Engineer: The site offers exposed backbone and small hydrophobic patches set among charged side chains, so a binder has to reconcile close packing with polar partners. The target is the signal recognition particle 19 kDa protein from Caldisphaera.

Target sequence: MPKEDKYIIWPCYIDSAISKNNGRKISKGKAVLKPSIEEIINAAKKLGFNAVVEEKKYPRLWIDQTKRIVIPKVSKKRDLLIKISEEIIKARQKSK

Starting nanobody: EVQLVESGGGLVQAGGSLRLSCVASGITLSGKAVAWYRQPPGNERDWVATIMVTGTSYADSVKGRFTVSRDNAKNTLYLQMNSLEPEDTATYYCWDTRSNIWGQGTLVTVSS

Modelled complex:
């Protein structure tokens, strides 16, 4: 029913290699290097919600290689991005 | 049948407290992110609070006054509301984000 109860998340929002001017939405110290779509999906599952992958159908070179994530609005957007980044960091540490 | 049923609403004076419950049937709430929303009279629904698998989140307007919790054994979500203000007057709904199921709501009226 609520029209705006989900967020659109691009991986660059939490990518420490991307500047805020180029799209990062959280501080570099809270971000993670080159997060994959799969890592974001798995982080969402760990937090208790589904993430849906959408592909843009607008064929431009930089957009054509970009997938985005749709997640439910379950907190303030910046806080949710930080939680997702933290889960990815935890998952990367466990693989070692 | 999947249902979410809110209860615990009522009339309370400003400064008072209420505890809302959301009981689920037909689905299990454990392992899911479940949220409270509210709809003030004549306004759209606003997000209030969420409990995730780990951690909780609150809207700025309720932070420090409201606490969300979950009892997995009873398949129940709670919202403890303290220091209530007239601006908290609304119908309160619980929402299961994965199934996109809403409850029917429980009315909270805070009088001055």
């Amino acid at each position: 029913m609520p029209k705006e109860d989900k967020y659109i998340i691009w991986p660059c929002y939490i990518d420490s290699a991307i500047s805020k001017n180029n799209g990062r939405k959280i501080s570099k110290g809270k971000a993670v290097l080159k997060p994959s779509i799969e890592e974001i999906i798995n982080a969402a599952k760990k937090l208790g919600f589904n993430a849906v992958v959408e592909e843009k159908k607008y064929p431009r070179l930089w957009i054509d290689q970009t997938k985005r994530i749709v997640i439910p609005k379950v907190s303030k957007k910046r806080d949710l991005l930080i939680k997702i980044s933290e889960e990815i960091i935890k998952a990367r540490q466990k693989s070692k | 049948e999947v249902q979410l049923v809110e209860s615990g609403g009522g009339l309370v004076q400003a400064g008072g407290s209420l505890r809302l419950s959301c009981v689920a049937s037909g689905i299990t709430l454990s392992g899911k992110a479940v949220a409270w929303y509210r709809q003030p009279p004549g306004n759209e629904r606003d997000w209030v609070a969420t409990i995730m698998v780990t951690g909780t989140s609150y809207a700025d307007s309720v932070k420090g006054r409201f606490t969300v919790s979950r009892d997995n054994a009873k398949n129940t979500l709670y919202l403890q509301m303290n220091s209530l203000e007239p601006e908290d007057t609304a119908t309160y709904y619980c929402w299961d984000t994965r199934s996109n199921i809403w409850g029917q709501g429980t009315l909270v009226t805070v009088s001055s």

How do they meet?

Analyst: Structures and outcomes alike come from computation, with nothing measured by experiment. Numbering runs sequentially along each chain, without an antibody scheme. The nanobody's A33 and V53 form backbone hydrogen bonds with target G48 and L47. Its W47, T50, M52 and T97 gather around target V74, while its D60 pairs with target K76. Each candidate is compared with its parent, the best design so far.

Engineer: What do T50W/T54K do in CDR2?

Analyst: They are predicted to diminish binding. The parent's T50 packs against target V74 and hydrogen-bonds to its backbone, while T54 only grazes the target. The candidate has no reliable pose, but tryptophan plausibly crowds a spot suited to a small hydroxyl side chain.

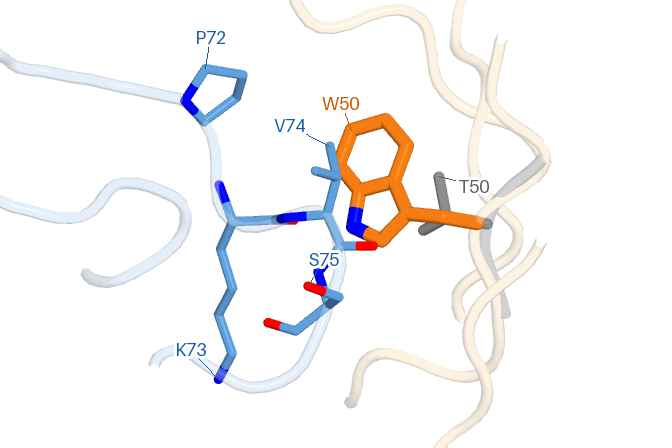
T50W laid onto the parent's pose near target P72 to S75, with the old side chain gray, the new one orange and target residues blue. Dashes in these pictures mark polar contacts in a single prediction; the text counts only contacts that most of the models share.

Engineer: And T50I/S57N, in the same loop?

Analyst: This candidate scores below the parent, also without a dependable pose. Isoleucine keeps threonine's branching but lacks the hydroxyl for bonding to target V74. Asparagine enlarges a serine resting on target S75, so either change could be responsible.

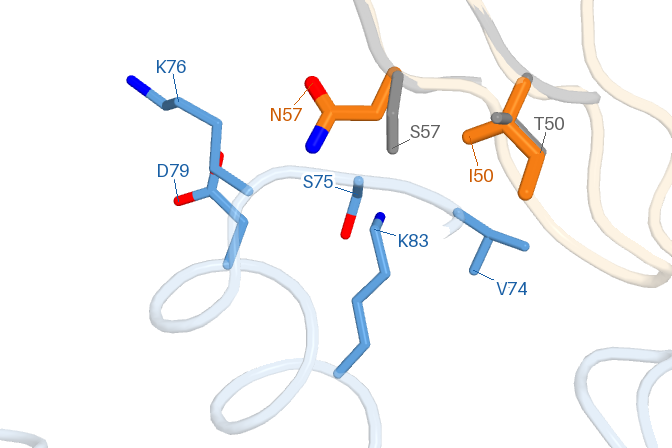
T50I/S57N laid onto the parent's pose near target V74, S75 and K76.

Engineer: How about G31D/R98V, in CDR1 and CDR3?

Analyst: A predicted gain, so both carry forward. Position 31 skims target G48 before and after. R98 lies against target G48, F49 and N50 and hydrogen-bonds to N50, whereas valine touches just F49. Those lost contacts don't explain the gain, though less positive charge may suit this lysine-rich target.

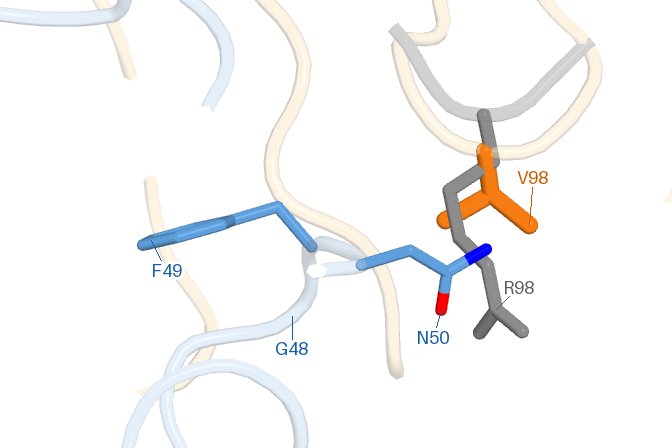
R98V beside target G48, F49 and N50.

Engineer: What comes of K32R/S57N?

Analyst: The pair is predicted to be harmful. In the parent, K32 brushes target G48 and S57 meets target S75; the candidate cannot be placed with confidence. S57N now features in two losses, which casts suspicion on it without isolating it.

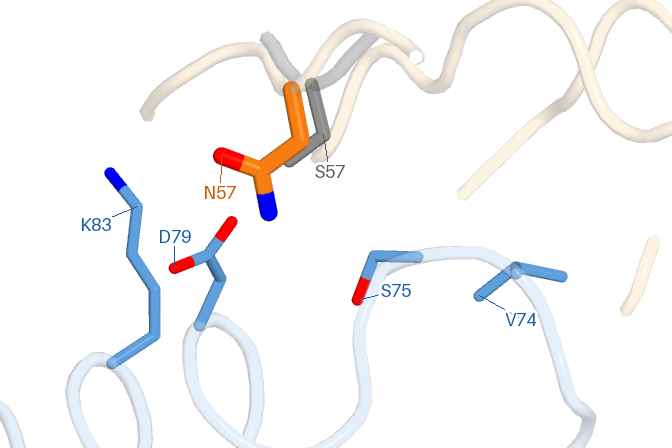
S57N near target V74, S75, D79 and K83.

Engineer: What about V53G/T54S, shrinking two CDR2 neighbours?

Analyst: That is a large predicted loss, with no convincing pose. The parent's V53 both packs on target L47 and bonds to it through the backbone. Glycine removes the packing side chain and may loosen the loop, which seems costlier than trimming the lightly engaged T54.

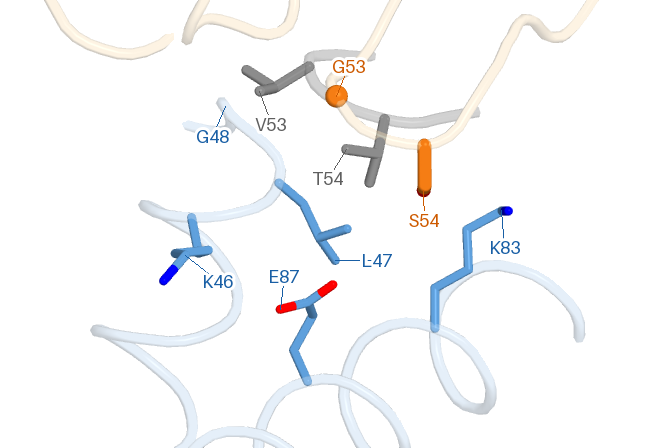
V53G/T54S near target L47, G48 and E87.

Engineer: How do T50S/T54R fare?

Analyst: They are predicted to boost binding, and this becomes the parent. Serine preserves both the packing and the backbone hydrogen bond at target V74. Arginine reaches further than threonine and forms a salt bridge with target E87, despite the like charge of target K90 nearby. That bridge is the likeliest source of the gain.

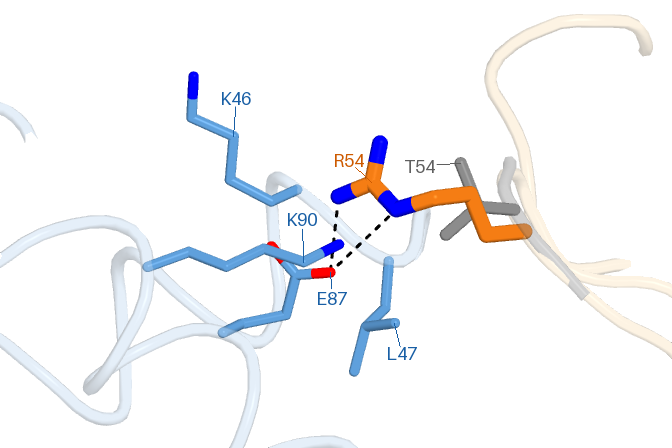
T54R beside target L47, E87 and K90.

Engineer: What happens with T97S/V98R in CDR3?

Analyst: The candidate scores far below the parent. Serine still meets target P72, as threonine does. Where valine now makes only glancing contact, arginine packs on target G48 and N50 and hydrogen-bonds to N50 and the backbone of target K45. The contacts don't account for the loss, so a busier interface need not be a better one.

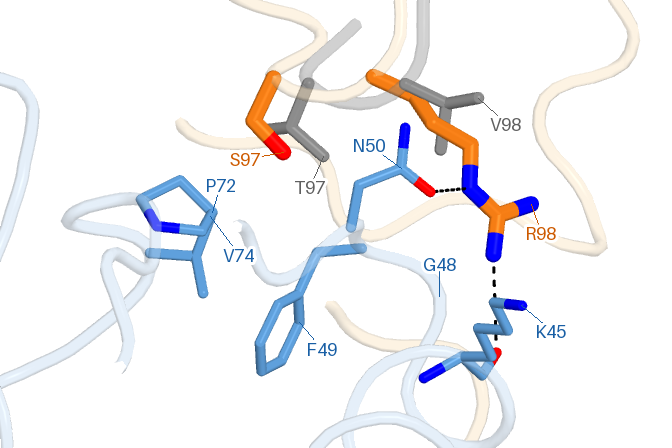
V98R/T97S near target K45, G48, N50 and P72.

Engineer: And V34L/S99N, in CDR1 and CDR3?

Analyst: They are predicted to be harmless, with about the same result as the parent, which stays. Neither position touches the target steadily before or after, which may explain the tolerance.

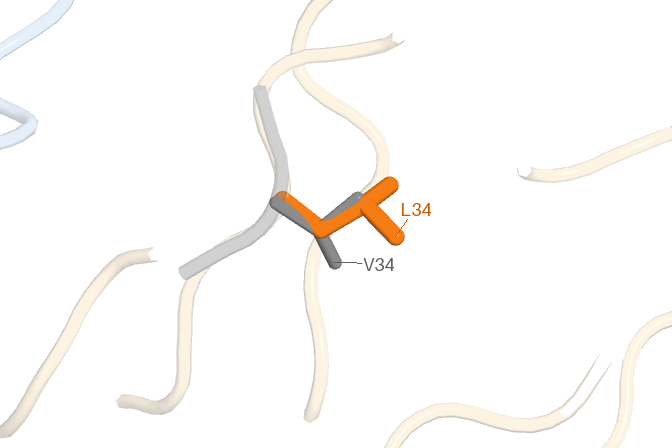
V34L, with no target residue close enough to draw.

Engineer: What do K32E/R54K do?

Analyst: This candidate is predicted to bind far more weakly, and its placement is unresolved. Glutamate reverses a charge at the rim near target G48. Lysine keeps the charge at 54 but lacks arginine's broad guanidinium group, so it may pair less well with target E87.

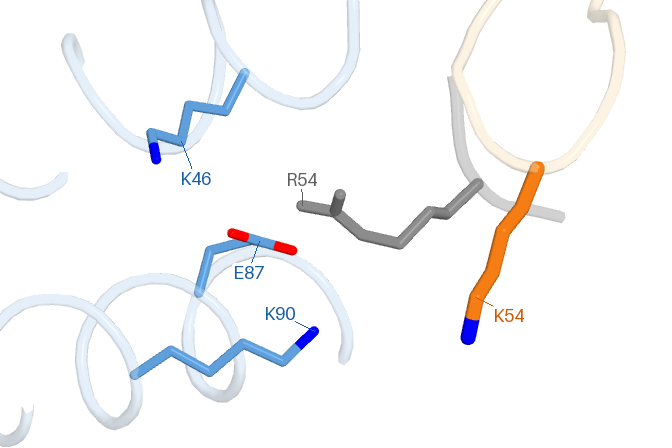
R54K near target K46, E87 and K90.

Engineer: How about two aromatics, A35F/M52Y?

Analyst: They are predicted to diminish binding sharply, and no trustworthy pose emerges. The parent's flexible M52 fits among target L47, V74, L80 and K83, and its A35 just reaches V74. Two rigid rings probably overfill that space.

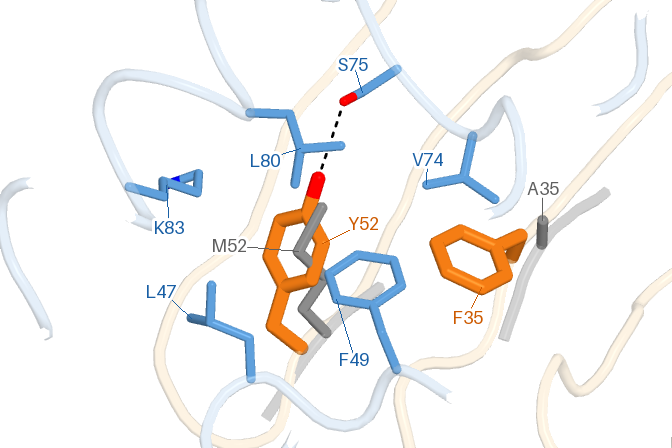
M52Y/A35F near target L47, F49, V74, L80 and K83.

Engineer: And K32N/S57Y/N100F, across all three CDRs?

Analyst: Another large predicted loss, with the binding mode uncertain. The parent's K32 and N100 have little or no target contact. Tyrosine in place of the small serine against target S75 is a plausible culprit, but three changes share the result.

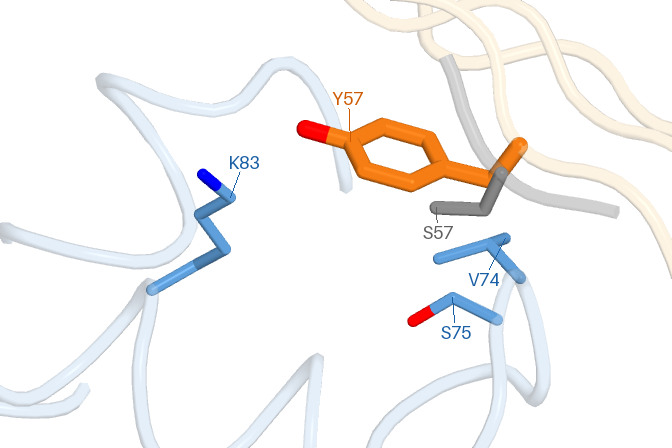
S57Y near target V74, S75 and K83.

Engineer: What comes of R54K/W95M, in CDR2 and CDR3?

Analyst: The pair scores below the parent. Lysine loses the bridge to target E87 yet remains near the like charge of target K90. Methionine only grazes target D5, where tryptophan covers both D5 and P72. The nanobody's V53 also loses its backbone bond to target L47, and new contacts elsewhere apparently don't compensate.

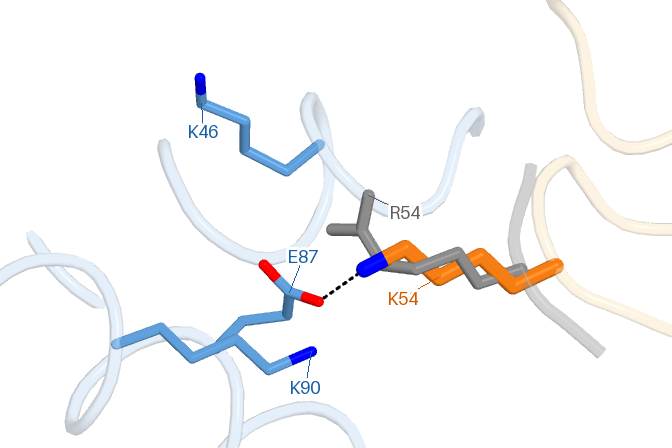
R54K beside target K46, E87 and K90.

Engineer: How do R54V/V98R fare?

Analyst: They are predicted to be harmful. Valine at 54 has no lasting target contact, so the E87 bridge disappears. Arginine at 98 again reaches target G48, N50 and the K45 backbone, without rescuing the candidate.

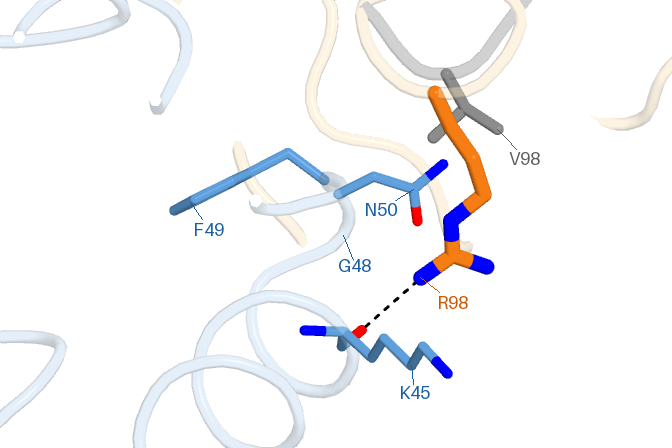
V98R beside target K45, G48, F49 and N50.

Engineer: What about V53I/R54Y/S57T, all in CDR2?

Analyst: The result is a predicted loss. Isoleucine packs on target L47 and G48 but lacks the parent's backbone bond. Tyrosine trades the salt bridge for packing on target L47 and K83, while threonine keeps the contact with target S75. The nanobody's M52 also leaves target L80 and K83 for F49. Added packing seems a poor substitute for those polar links.

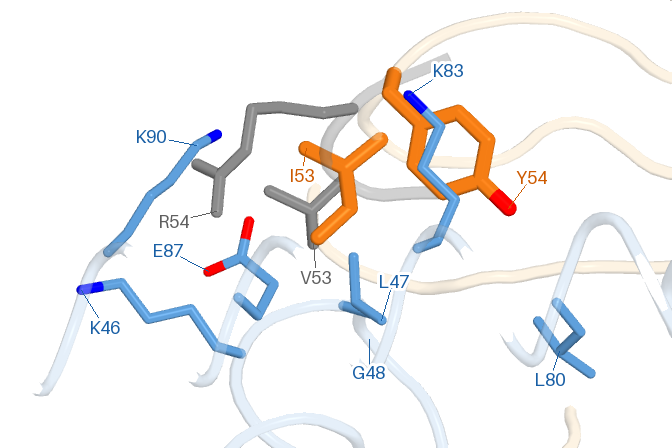
R54Y/V53I near target L47, G48, K83 and E87.

Engineer: And S30A/D31H/V34L in CDR1?

Analyst: This candidate is predicted to bind more tightly and becomes the parent. Positions 30 and 34 make no steady contact, and histidine skims target G48 just as aspartate does. Elsewhere, the nanobody's M52 gains packing on target F49, and its W102 on target D5. The effect may be indirect, through loop shape, and no single change can be credited.

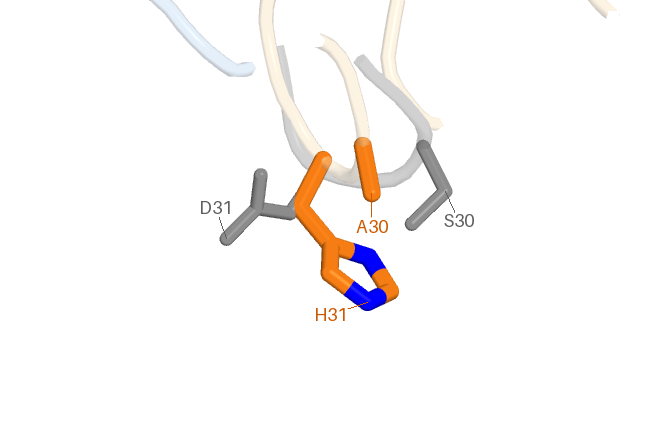
D31H/S30A, with no target residue close enough to draw.

Engineer: What do A35Q/R54V/T97P do?

Analyst: They score far below the parent, with no credible pose. Valine cannot bridge to target E87, glutamine adds polar bulk near target V74, and proline may distort CDR3 where threonine rests on target P72. Any of these could contribute.

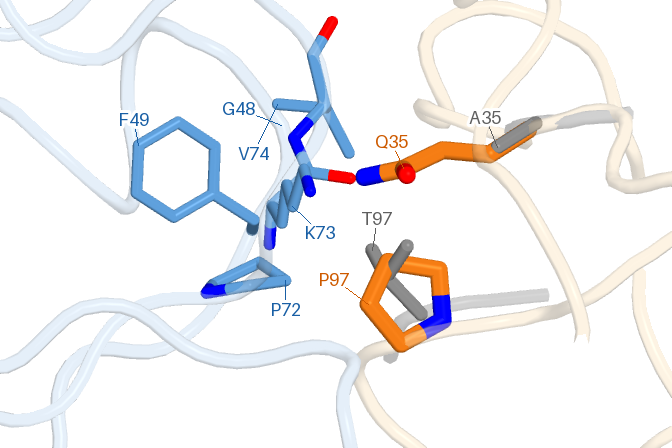
T97P/A35Q laid onto the parent's pose near target F49, P72 and V74.

Engineer: How about S50G/W95M?

Analyst: These are predicted to be very harmful. Glycine loses serine's hydrogen bond and most of its contact with target V74, suggesting that smallness alone is insufficient at 50. Methionine gives up tryptophan's packing on target D5 and P72. The salt bridge from nanobody D46 to target K73 goes too.

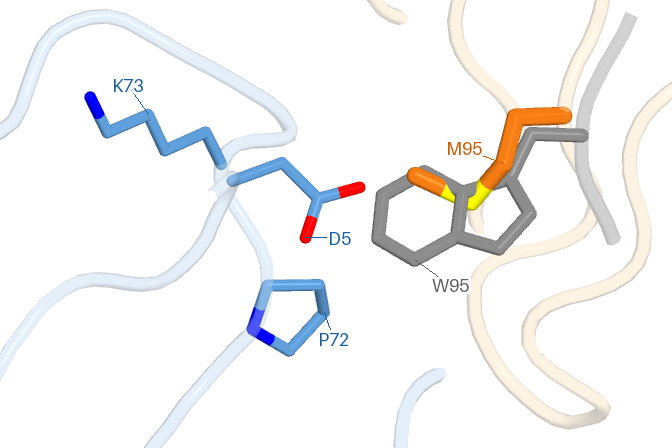
W95M near target D5, P72 and K73.

Engineer: What happens with K32R/R54I/S57D?

Analyst: Binding is predicted to be much weaker. Position 32 still only brushes target G48, and isoleucine cannot keep the bridge to target E87. Aspartate retains serine's contact with target S75 but sits near target D79, where repulsion is likely. The framework also loses contacts with target D5 and K73.

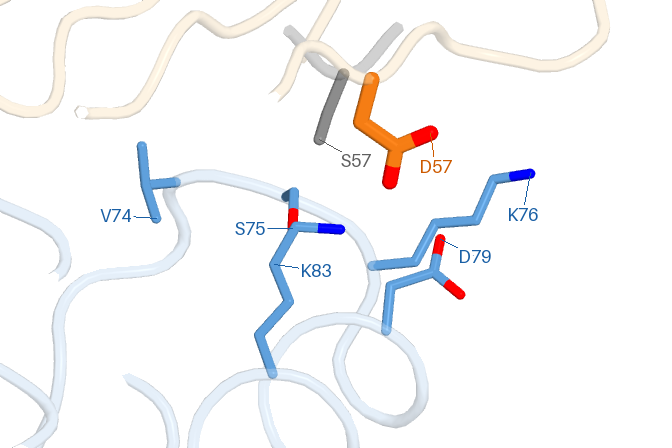
S57D near target S75, K76 and D79.

Engineer: And M52Y/R54H/V98S?

Analyst: They bring a large predicted loss. Tyrosine hydrogen-bonds to target S75 and the V74 backbone but gives up methionine's packing on target F49 and L80. Histidine loses the E87 bridge, and position 98 gains a backbone bond to target N50. Contacts with target D5 and the K73 salt bridge also go, so the new hydrogen bonds seem insufficient recompense.

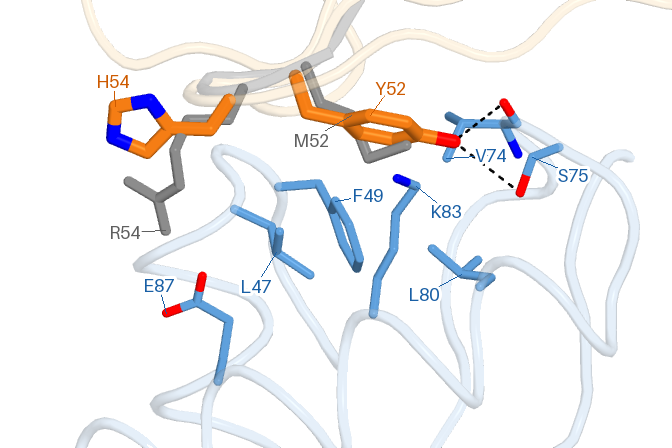
M52Y/R54H near target F49, V74, S75, L80 and E87.

Engineer: Which design comes out best overall?

Analyst: The one carrying S30A/G31H/V34L/T50S/T54R/R98V. It scores far above the start, with moderate confidence in its modelled interface.

Final sequence: EVQLVESGGGLVQAGGSLRLSCVASGITLAHKALAWYRQPPGNERDWVASIMVRGTSYADSVKGRFTVSRDNAKNTLYLQMNSLEPEDTATYYCWDTVSNIWGQGTLVTVSS

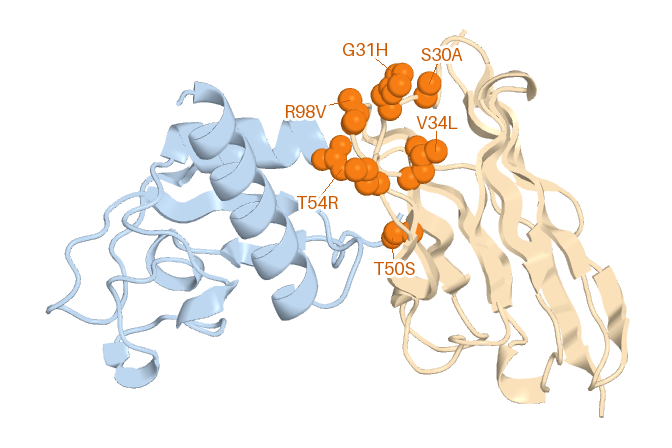
The final complex, with the target pale blue, the nanobody pale orange and side chains that differ from the start as orange spheres.

Engineer: So what does this target want from a binder?

Analyst: Every candidate combines changes, so preferences at single positions are inferences. In CDR2, the predictions favor a small hydroxyl at 50 for the backbone of target V74, and flexible methionine at 52 among target F49, V74, L80 and K83. They favor valine at 53 against target L47, arginine at 54 for target E87, and serine at 57 against target S75.

Around that core, they favor keeping the nanobody's A33 against target G48, its W95 and T97 on target P72, and valine over arginine at 98. The framework contributes aromatic Y37, W47 and W102, while its acidic D46 and D60 pair with target K73 and K76.

The predictions argue against bulk at nanobody positions 35, 50 and 52, glycine at 50 or 53, an acid at 57, and exchanging the arginine at 54 even for lysine.